# Recognition of a HigA2-like helix-turn-helix domain by a minibinder

An arginine stands at the end of one target helix, offering both a positive charge and a long aliphatic stem just before the chain turns into a loop. It marks one edge of the binding site on this HigA2-like helix-turn-helix domain-containing protein from Gammaproteobacteria.

Target sequence: MIEIEESSGNVYDDLGMDNAIDMSAKSELATKMNEVIKARRLTHVQASEIMGLSQATISGILRGDFRDVGEARMKECLSLLEHDIPDQ

Starting 90-residue minibinder: PSLVEKELKKAKNSKEVKKTLQKLVENAPLPGNEELIQARFALADLIREGASKKMMEKALKYVKRLRKKYPEHKEDADFLIEVTKYYIKN

A model of the two together, with the target as the first chain:
Amino acid sequence: MIEIEESSGNVYDDLGMDNAIDMSAKSELATKMNEVIKARRLTHVQASEIMGLSQATISGILRGDFRDVGEARMKECLSLLEHDIPDQ
Amino acid sequence: PSLVEKELKKAKNSKEVKKTLQKLVENAPLPGNEELIQARFALADLIREGASKKMMEKALKYVKRLRKKYPEHKEDADFLIEVTKYYIKN
């Protein structure tokens, strides 16, 4: 167990949670997805269509329930969201 | 009384308390600050997985530090602190 007086920027590591590197990477991806969805004022339905994920999966990601979602898949979906052309 | 207190009055036992806390943290609007968003994600995971009191005490200290770091987001941090405190008590 590592005691840290100051944040390392990875809450999962700072708390000593399992799979901290993987979970931190997914947490950052989910944070970026939330920012894009909010900035573009997308509904979860619209985001699901752009990313090719079910609404249940996107809602889970945005609740922090992404342990079973692959990091590579999340990166791919974020890229689709970032490069989507408005007014399809 | 806070939304957390209102919802917890409905819970009849520790299992219902923890389930209520899970729903509250998962359904609340995401904070406006990236570190608080990630702290919320970690807290939701800890609650979902049934984390120990010792782990949640560490999480409490972490969120309290974020509240001091980001006073403009105090309300978001206070919500997370309240959820964490009730989890530890039950």
């Amino acid at each position: 167990m590592i005691e840290i007086e100051e944040s390392s920027g990875n809450v999962y590591d700072d708390l000593g949670m399992d799979n901290a590197i993987d979970m931190s990477a997914k947490s950052e991806l989910a944070t970026k997805m939330n920012e894009v969805i909010k900035a573009r004022r997308l509904t979860h339905v619209q985001a699901s269509e752009i990313m090719g994920l079910s609404q249940a999966t996107i809602s889970g990601i945005l609740r922090g329930d992404f342990r079973d979602v692959g990091e590579a898949r999340m990166k791919e979906c974020l890229s689709l969201l970032e490069h989507d052309i408005p007014d399809q | 009384p806070s939304l957390v207190e209102k919802e917890l009055k409905k819970a009849k036992n520790s299992k219902e308390v923890k389930k209520t806390l899970q729903k509250l943290v998962e359904n609340a609007p995401l904070p406006g600050n990236e570190e608080l968003i990630q702290a919320r994600f970690a807290l939701a995971d800890l609650i979902r997985e049934g984390a120990s009191k010792k782990m949640m005490e560490k999480a409490l200290k972490y969120v309290k530090r974020l509240r001091k770091k980001y006073p403009e987001h105090k309300e978001d941090a206070d919500f997370l602190i309240e959820v964490t405190k009730y989890y530890i008590k039950n």

All structures were computed, and the effect of each change was inferred from those predictions rather than measured. Each round altered the best design so far, called the template, and was compared with it.

## The target's Arg63 edge and the flanks of the site

The first round paired E26K with F41Y and was expected to reduce affinity sharply. Binder Glu26 had formed a salt bridge with target Arg63, whereas lysine paired with target Asp65. On helix 3, binder Phe41 had lain against target Ser27, Ala30, Leu62, Arg63, Gly64 and Phe66. Tyrosine kept most of this packing and added hydrogen bonds to target Asn34 and the Leu62 backbone. Either the charge reversal or the cost of accommodating a hydroxyl could have been responsible, and the starting design remained the template.

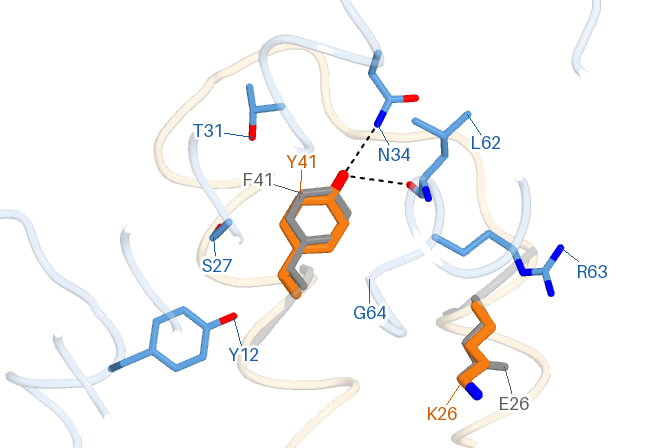
F41Y and E26K are shown near target Asn34, Leu62 and Arg63, with old side chains in gray, new ones in orange and target residues in blue. Here and below, any dashes link polar atoms that lie close in one sampled model; some don't hold up in repeat predictions, and the text doesn't count them.

L30I with L80F, in the second round, was also predicted to reduce affinity. Isoleucine touched target Asn34 from the binder's loop just as leucine had, and position 80 in helix 5 made no lasting contact in either form. Elsewhere, binder Ala59 lost target Leu15 while binder Arg65 reached target Glu5. These shifts offered no clear explanation, and the pair was dropped.

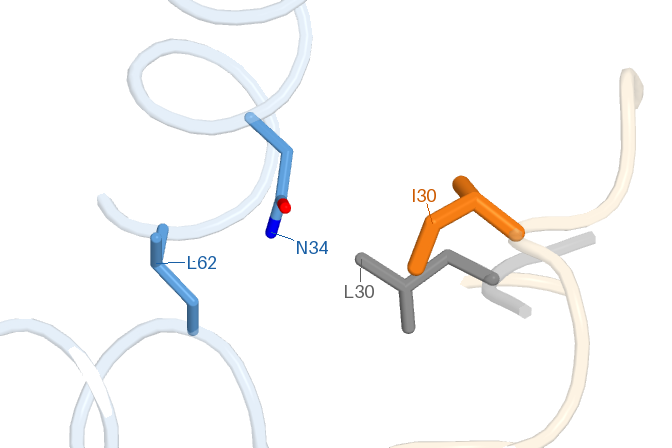
L30I is shown beside target Asn34 and Leu62.

K58R was expected to leave affinity essentially unchanged. Binder Lys58, in helix 4, had rested on target Leu15 and hydrogen-bonded to its backbone, while arginine only grazed it. That bond therefore seemed dispensable, although the template kept its lysine.

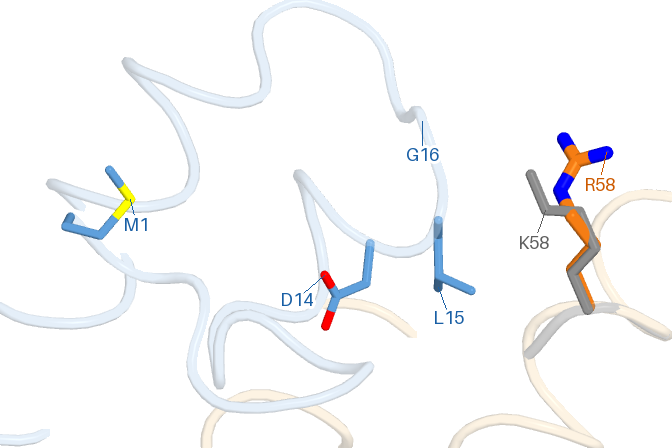
K58R is shown with target Asp14, Leu15 and Gly16.

A large drop in affinity was predicted for E26A with D45Y. Alanine still touched target Arg63 but could not pair with its charge. On helix 3, binder Asp45 had packed against target Met17 and formed a salt bridge with target Arg67. Tyrosine replaced that bridge with packing on Arg67 and target Met23. Removing two acids opposite arginines plausibly cost more than was recovered, even though binder Glu49 took up a bridge to Arg67. Neither change was kept.

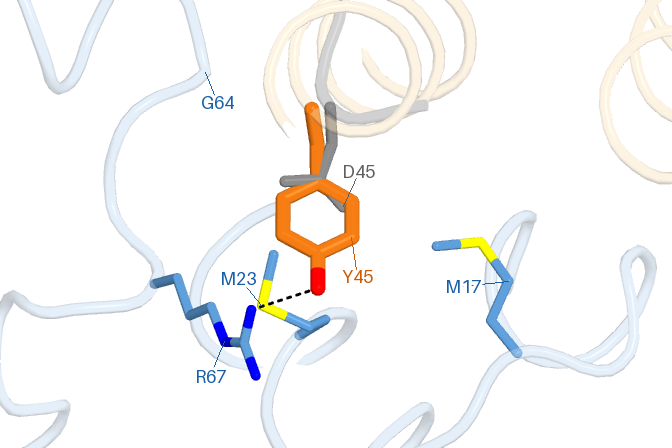
D45Y is shown among target Met17, Met23 and Arg67.

## The target's Val11 to Met17 segment and the Arg63 to Arg67 stretch

Y62Q, in round five, was expected to enhance affinity. Binder Tyr62, in helix 4, had covered target Val11, Asp14 and Leu15, and the slimmer glutamine kept only the last two. Binder Ala42 also let go of Val11, but binder Gln38 now packed against it and hydrogen-bonded to its backbone and to target Ser24. The benefit may have come from this resettling of helix 3 more than from the new side chain itself. The variant became the template.

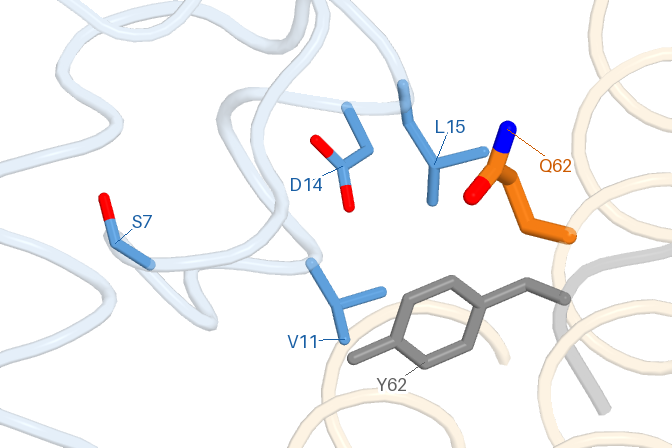
Y62Q is shown against target Val11, Asp14 and Leu15.

Combining E26Y and F41L was expected to reduce affinity severely. The binder could no longer be placed reliably on the target, so no new contacts could be read. The changes removed both the acid facing target Arg63 and the broad ring lying between target Ala30 and Phe66. Their separate costs remained unknown, and both were discarded.

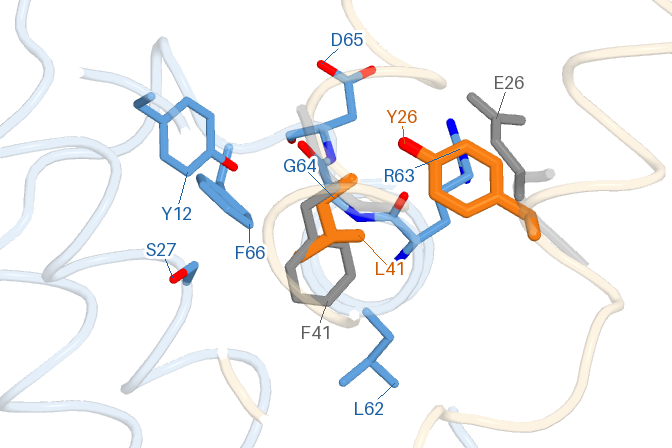
F41L and E26Y, with the variant laid onto the earlier design's pose, are shown near target Ser27, Arg63 and Phe66.

Round seven tried D45Y alone, and affinity was predicted to fall. Tyrosine packed on target Met17 and Arg67 and hydrogen-bonded to the arginine, but the salt bridge was gone. A bulky ring seemed a poor substitute for the small acid, which stayed. The milder loss than in round four suggested that E26A had also contributed there, although the templates differed.

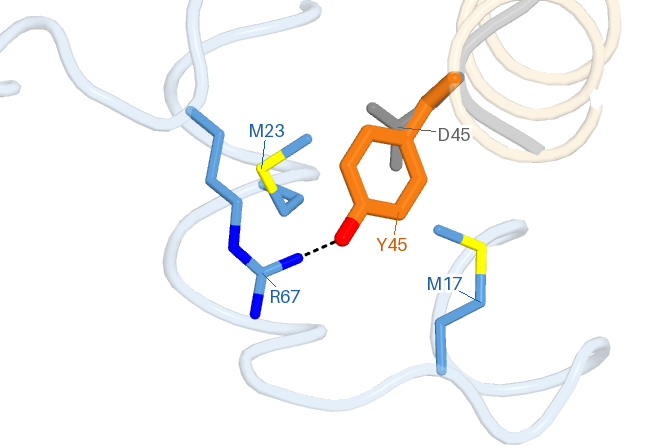
D45Y is shown with target Met17, Met23 and Arg67.

R67K made no appreciable difference to expected affinity and was not adopted. This position in the binder's helix 4 had no persistent contact with the target as either arginine or lysine, and the swap preserved its charge.

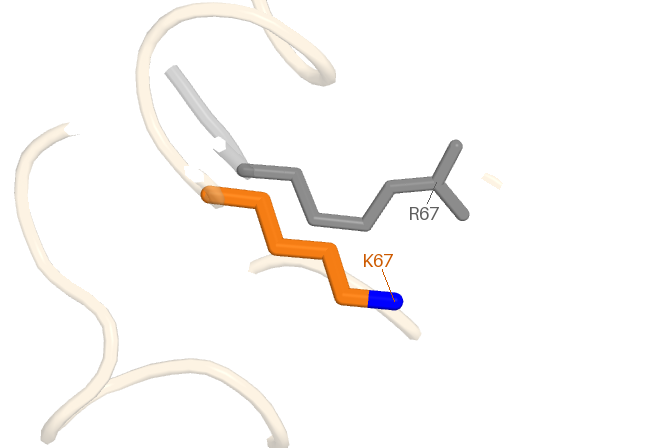
R67K is shown with no target residue close enough to be drawn.

Together, A39I and R48S were expected to reduce affinity. Both lay on helix 3, where isoleucine pressed against target Val11, which alanine had only brushed. Serine was too short to keep the packing and salt bridge that binder Arg48 had made with target Asp65. Binder Gln62 and Arg65 also lost contacts with target Asp14. The shortened side chain or crowding near Val11 could each have mattered, and the template stood.

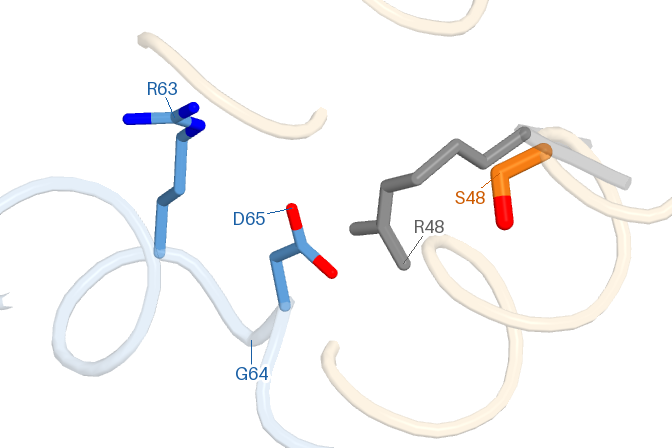
R48S is shown near target Arg63, Gly64 and Asp65.

## The binder's loop and helices 3 and 4

Enhanced affinity was predicted for L30F with G32K, both in the loop before helix 3. Phenylalanine packed on target Asn34 as leucine had, and position 32 stayed clear of the target. Farther along, binder Arg48 gained hydrogen bonds to the backbone of target Arg63 and Gly64. A larger side chain and the loss of a flexible glycine may have adjusted how the helix sat, but neither change could be credited alone. Both entered the template.

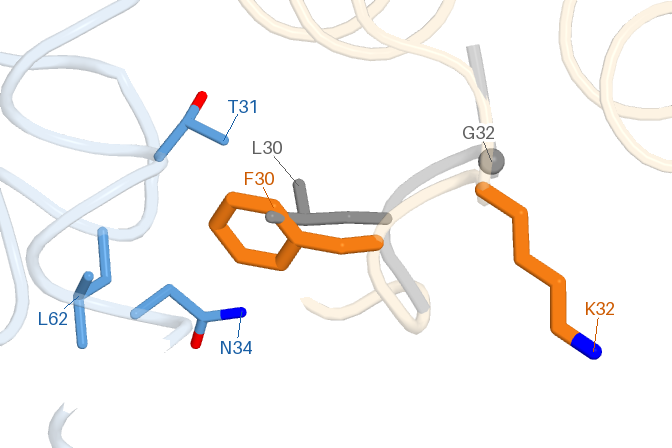
L30F and G32K are shown near target Thr31, Asn34 and Leu62.

Round eleven, D45L with Q62K, was expected to hold affinity about level. Leucine packed on target Met17 and Arg67, leaving binder Glu49 to form the salt bridge with that arginine. Lysine kept the glutamine's packing, added target Val11 and formed salt bridges with target Glu6 and Asp14. Meanwhile binder Arg48 lost its two bonds to the target backbone. Gains and losses may have cancelled, and the pair was set aside.

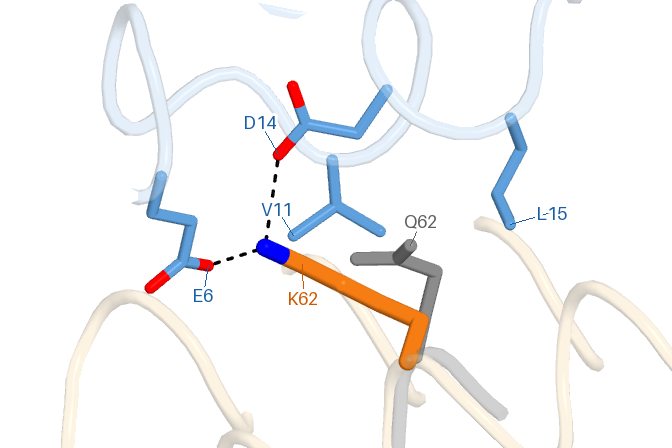
Q62K is shown with target Glu6, Val11, Asp14 and Leu15.

R40K with V63I was expected to enhance affinity. Position 40 in helix 3 only skimmed target Leu62 before and after, and position 63 in helix 4 made no sustained contact, so the effect was probably indirect. Binder Glu35 gained hydrogen bonds to target Ser7 and the Gly9 backbone, while binder Arg65 lost its links to target Ser7 and Asp14, and binder Gln38 its bond to target Ser27. Both changes were carried forward.

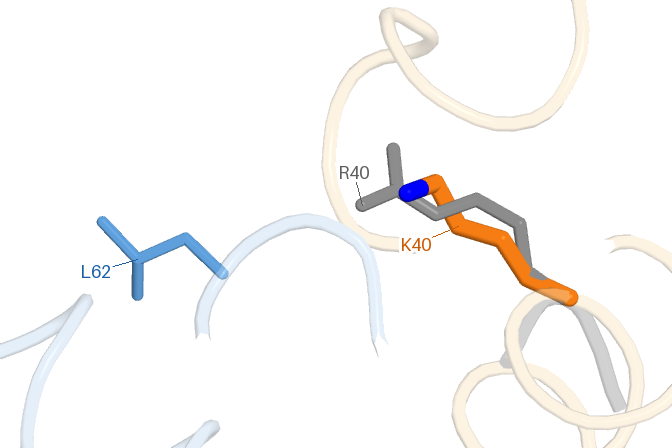
R40K is shown beside target Leu62.

## The target's N-terminal region and the Ser24 helix

Q38N was predicted to reduce affinity. From helix 3, binder Gln38 had packed on target Val11 and Tyr12 while hydrogen-bonding to the Val11 backbone and target Ser24. Asparagine, one methylene shorter, retained only the Val11 packing and bonded to target Ser27 instead. Binder Glu35 also lost target Gly9. The amide apparently needed glutamine's reach to span the two target helices, so glutamine stayed.

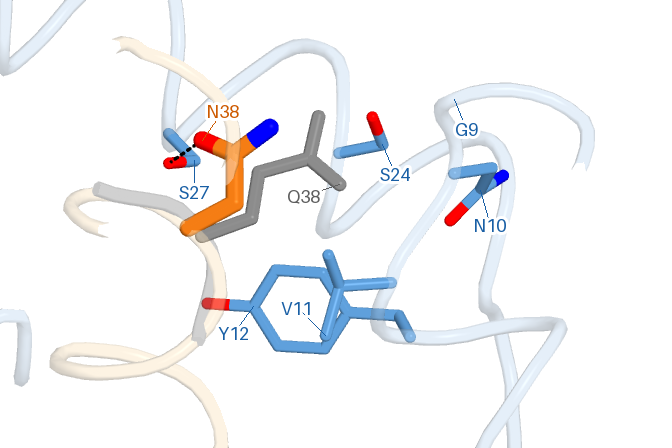
Q38N is shown among target Val11, Tyr12, Ser24 and Ser27.

Little change in affinity was expected from A39P with D45T. Proline made fuller contact with target Val11 than alanine had. Threonine kept the packing on target Met17 but gave up the salt bridge to target Arg67, which binder Glu49 again supplied. Binder Glu35 lost its hold on target Ser7 and Gly9. Asp45 thus appeared replaceable in this setting, but the template was retained.

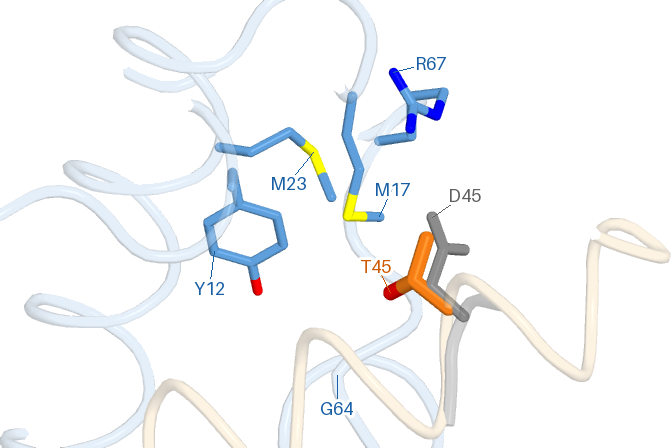
D45T is shown near target Met17, Met23 and Arg67.

Q62Y with R65K, in round fifteen, likewise left expected affinity about the same and was not kept. Tyrosine regained target Val11 while preserving the glutamine's packing and its hydrogen bond to target Asp14. Nearby on helix 4, lysine lost the salt bridge, backbone bond and packing that binder Arg65 had made with target Glu5. The earlier advantage of glutamine over tyrosine therefore seemed to depend on its surroundings.

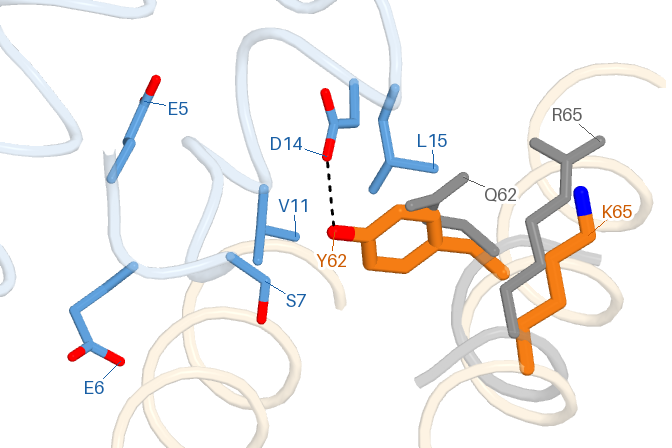
Q62Y and R65K are shown with target Glu5, Val11, Asp14 and Leu15.

For L66V, the predicted effect on affinity was negligible. Both side chains lay on helix 4 at the fringe of target Ser7 and Val11, so trimming the leucine sacrificed little. Binder Lys69 gained a hydrogen bond to the Ser7 backbone, but the template went unchanged.

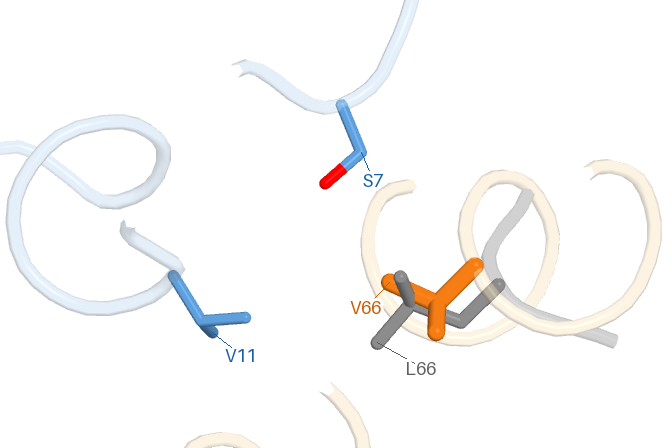
L66V is shown near target Ser7 and Val11.

F30N with R65K was expected neither to enhance nor to reduce affinity noticeably, and was left out. Binder Phe30 had packed on target Asn34 and Leu62, whereas asparagine made only glancing contact with target Thr31 and Asn34. This time lysine kept the salt bridge to target Glu5. The loop evidently did not require an aromatic ring in this background.

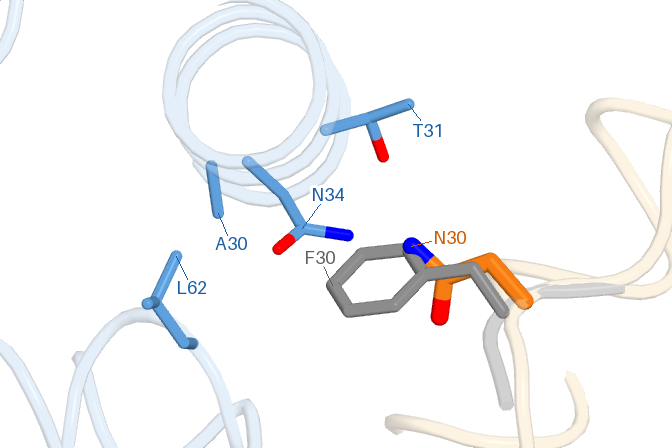
F30N is shown with target Thr31, Asn34 and Leu62.

Q38F was expected to reduce affinity. The ring lay against target Ser27 and Glu28, abandoning the glutamine's contacts with target Val11, Tyr12 and Ser24, and binder Glu35 lost its hydrogen bonds to target Ser7 and Gly9. As with asparagine, the failure to link the two target helices offered a likely reason, and the change was rejected.

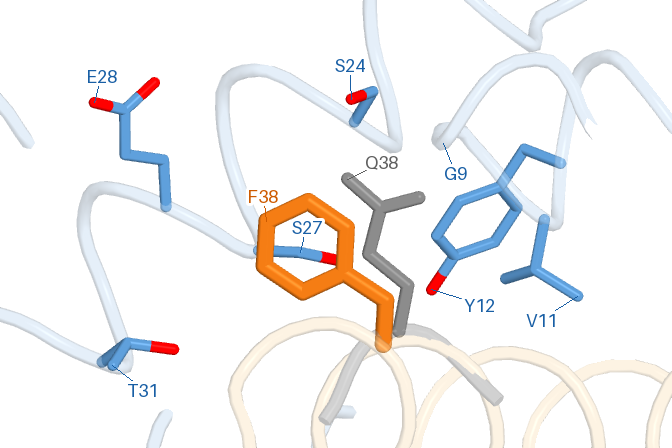
Q38F is shown among target Val11, Tyr12, Ser24, Ser27 and Glu28.

## The interface as a whole

The best design came from round twelve and carried L30F, G32K, R40K, Y62Q and V63I. Its interface was modelled with confidence, and its expected affinity was far above that of the starting design.

Final sequence: PSLVEKELKKAKNSKEVKKTLQKLVENAPFPKNEELIQAKFALADLIREGASKKMMEKALKQIKRLRKKYPEHKEDADFLIEVTKYYIKN

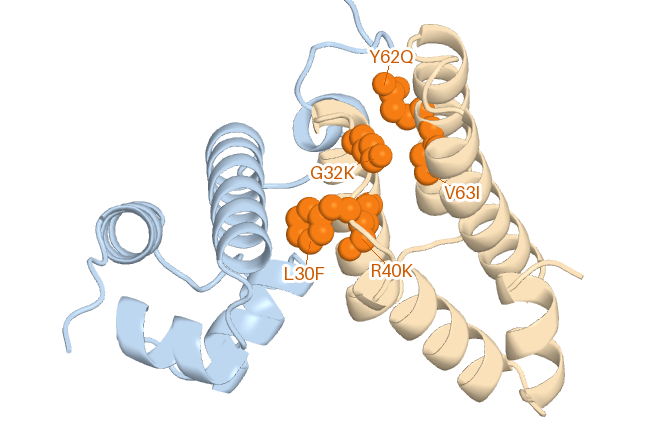
The final complex is shown with the target in pale blue, the binder in pale orange and side chains that differ from the start as orange spheres.

The predictions favored a binder anchored by helix 3. The clearest preference was for glutamine at position 38, long and polar enough to join target Val11 and Ser24, over a shorter amide or an aromatic ring. They also favored keeping binder Phe41 against the target surface from Ala30 to Phe66, an acid at position 26 opposite target Arg63, and arginine at position 48 near target Gly64 and Asp65, although these were only ever changed in pairs.

Binder position 45 suited a small or medium side chain on target Met17, with an acid there or nearby for target Arg67. On helix 4, glutamine at position 62 served well against target Asp14 and Leu15, while lysine and tyrosine were tolerated in later pairings. Binder positions 58, 65 and 66 accepted conservative swaps. The changes to avoid, by these predictions, were tyrosine at position 45, replacement of Gln38, and removal of Glu26 together with Phe41 or Asp45.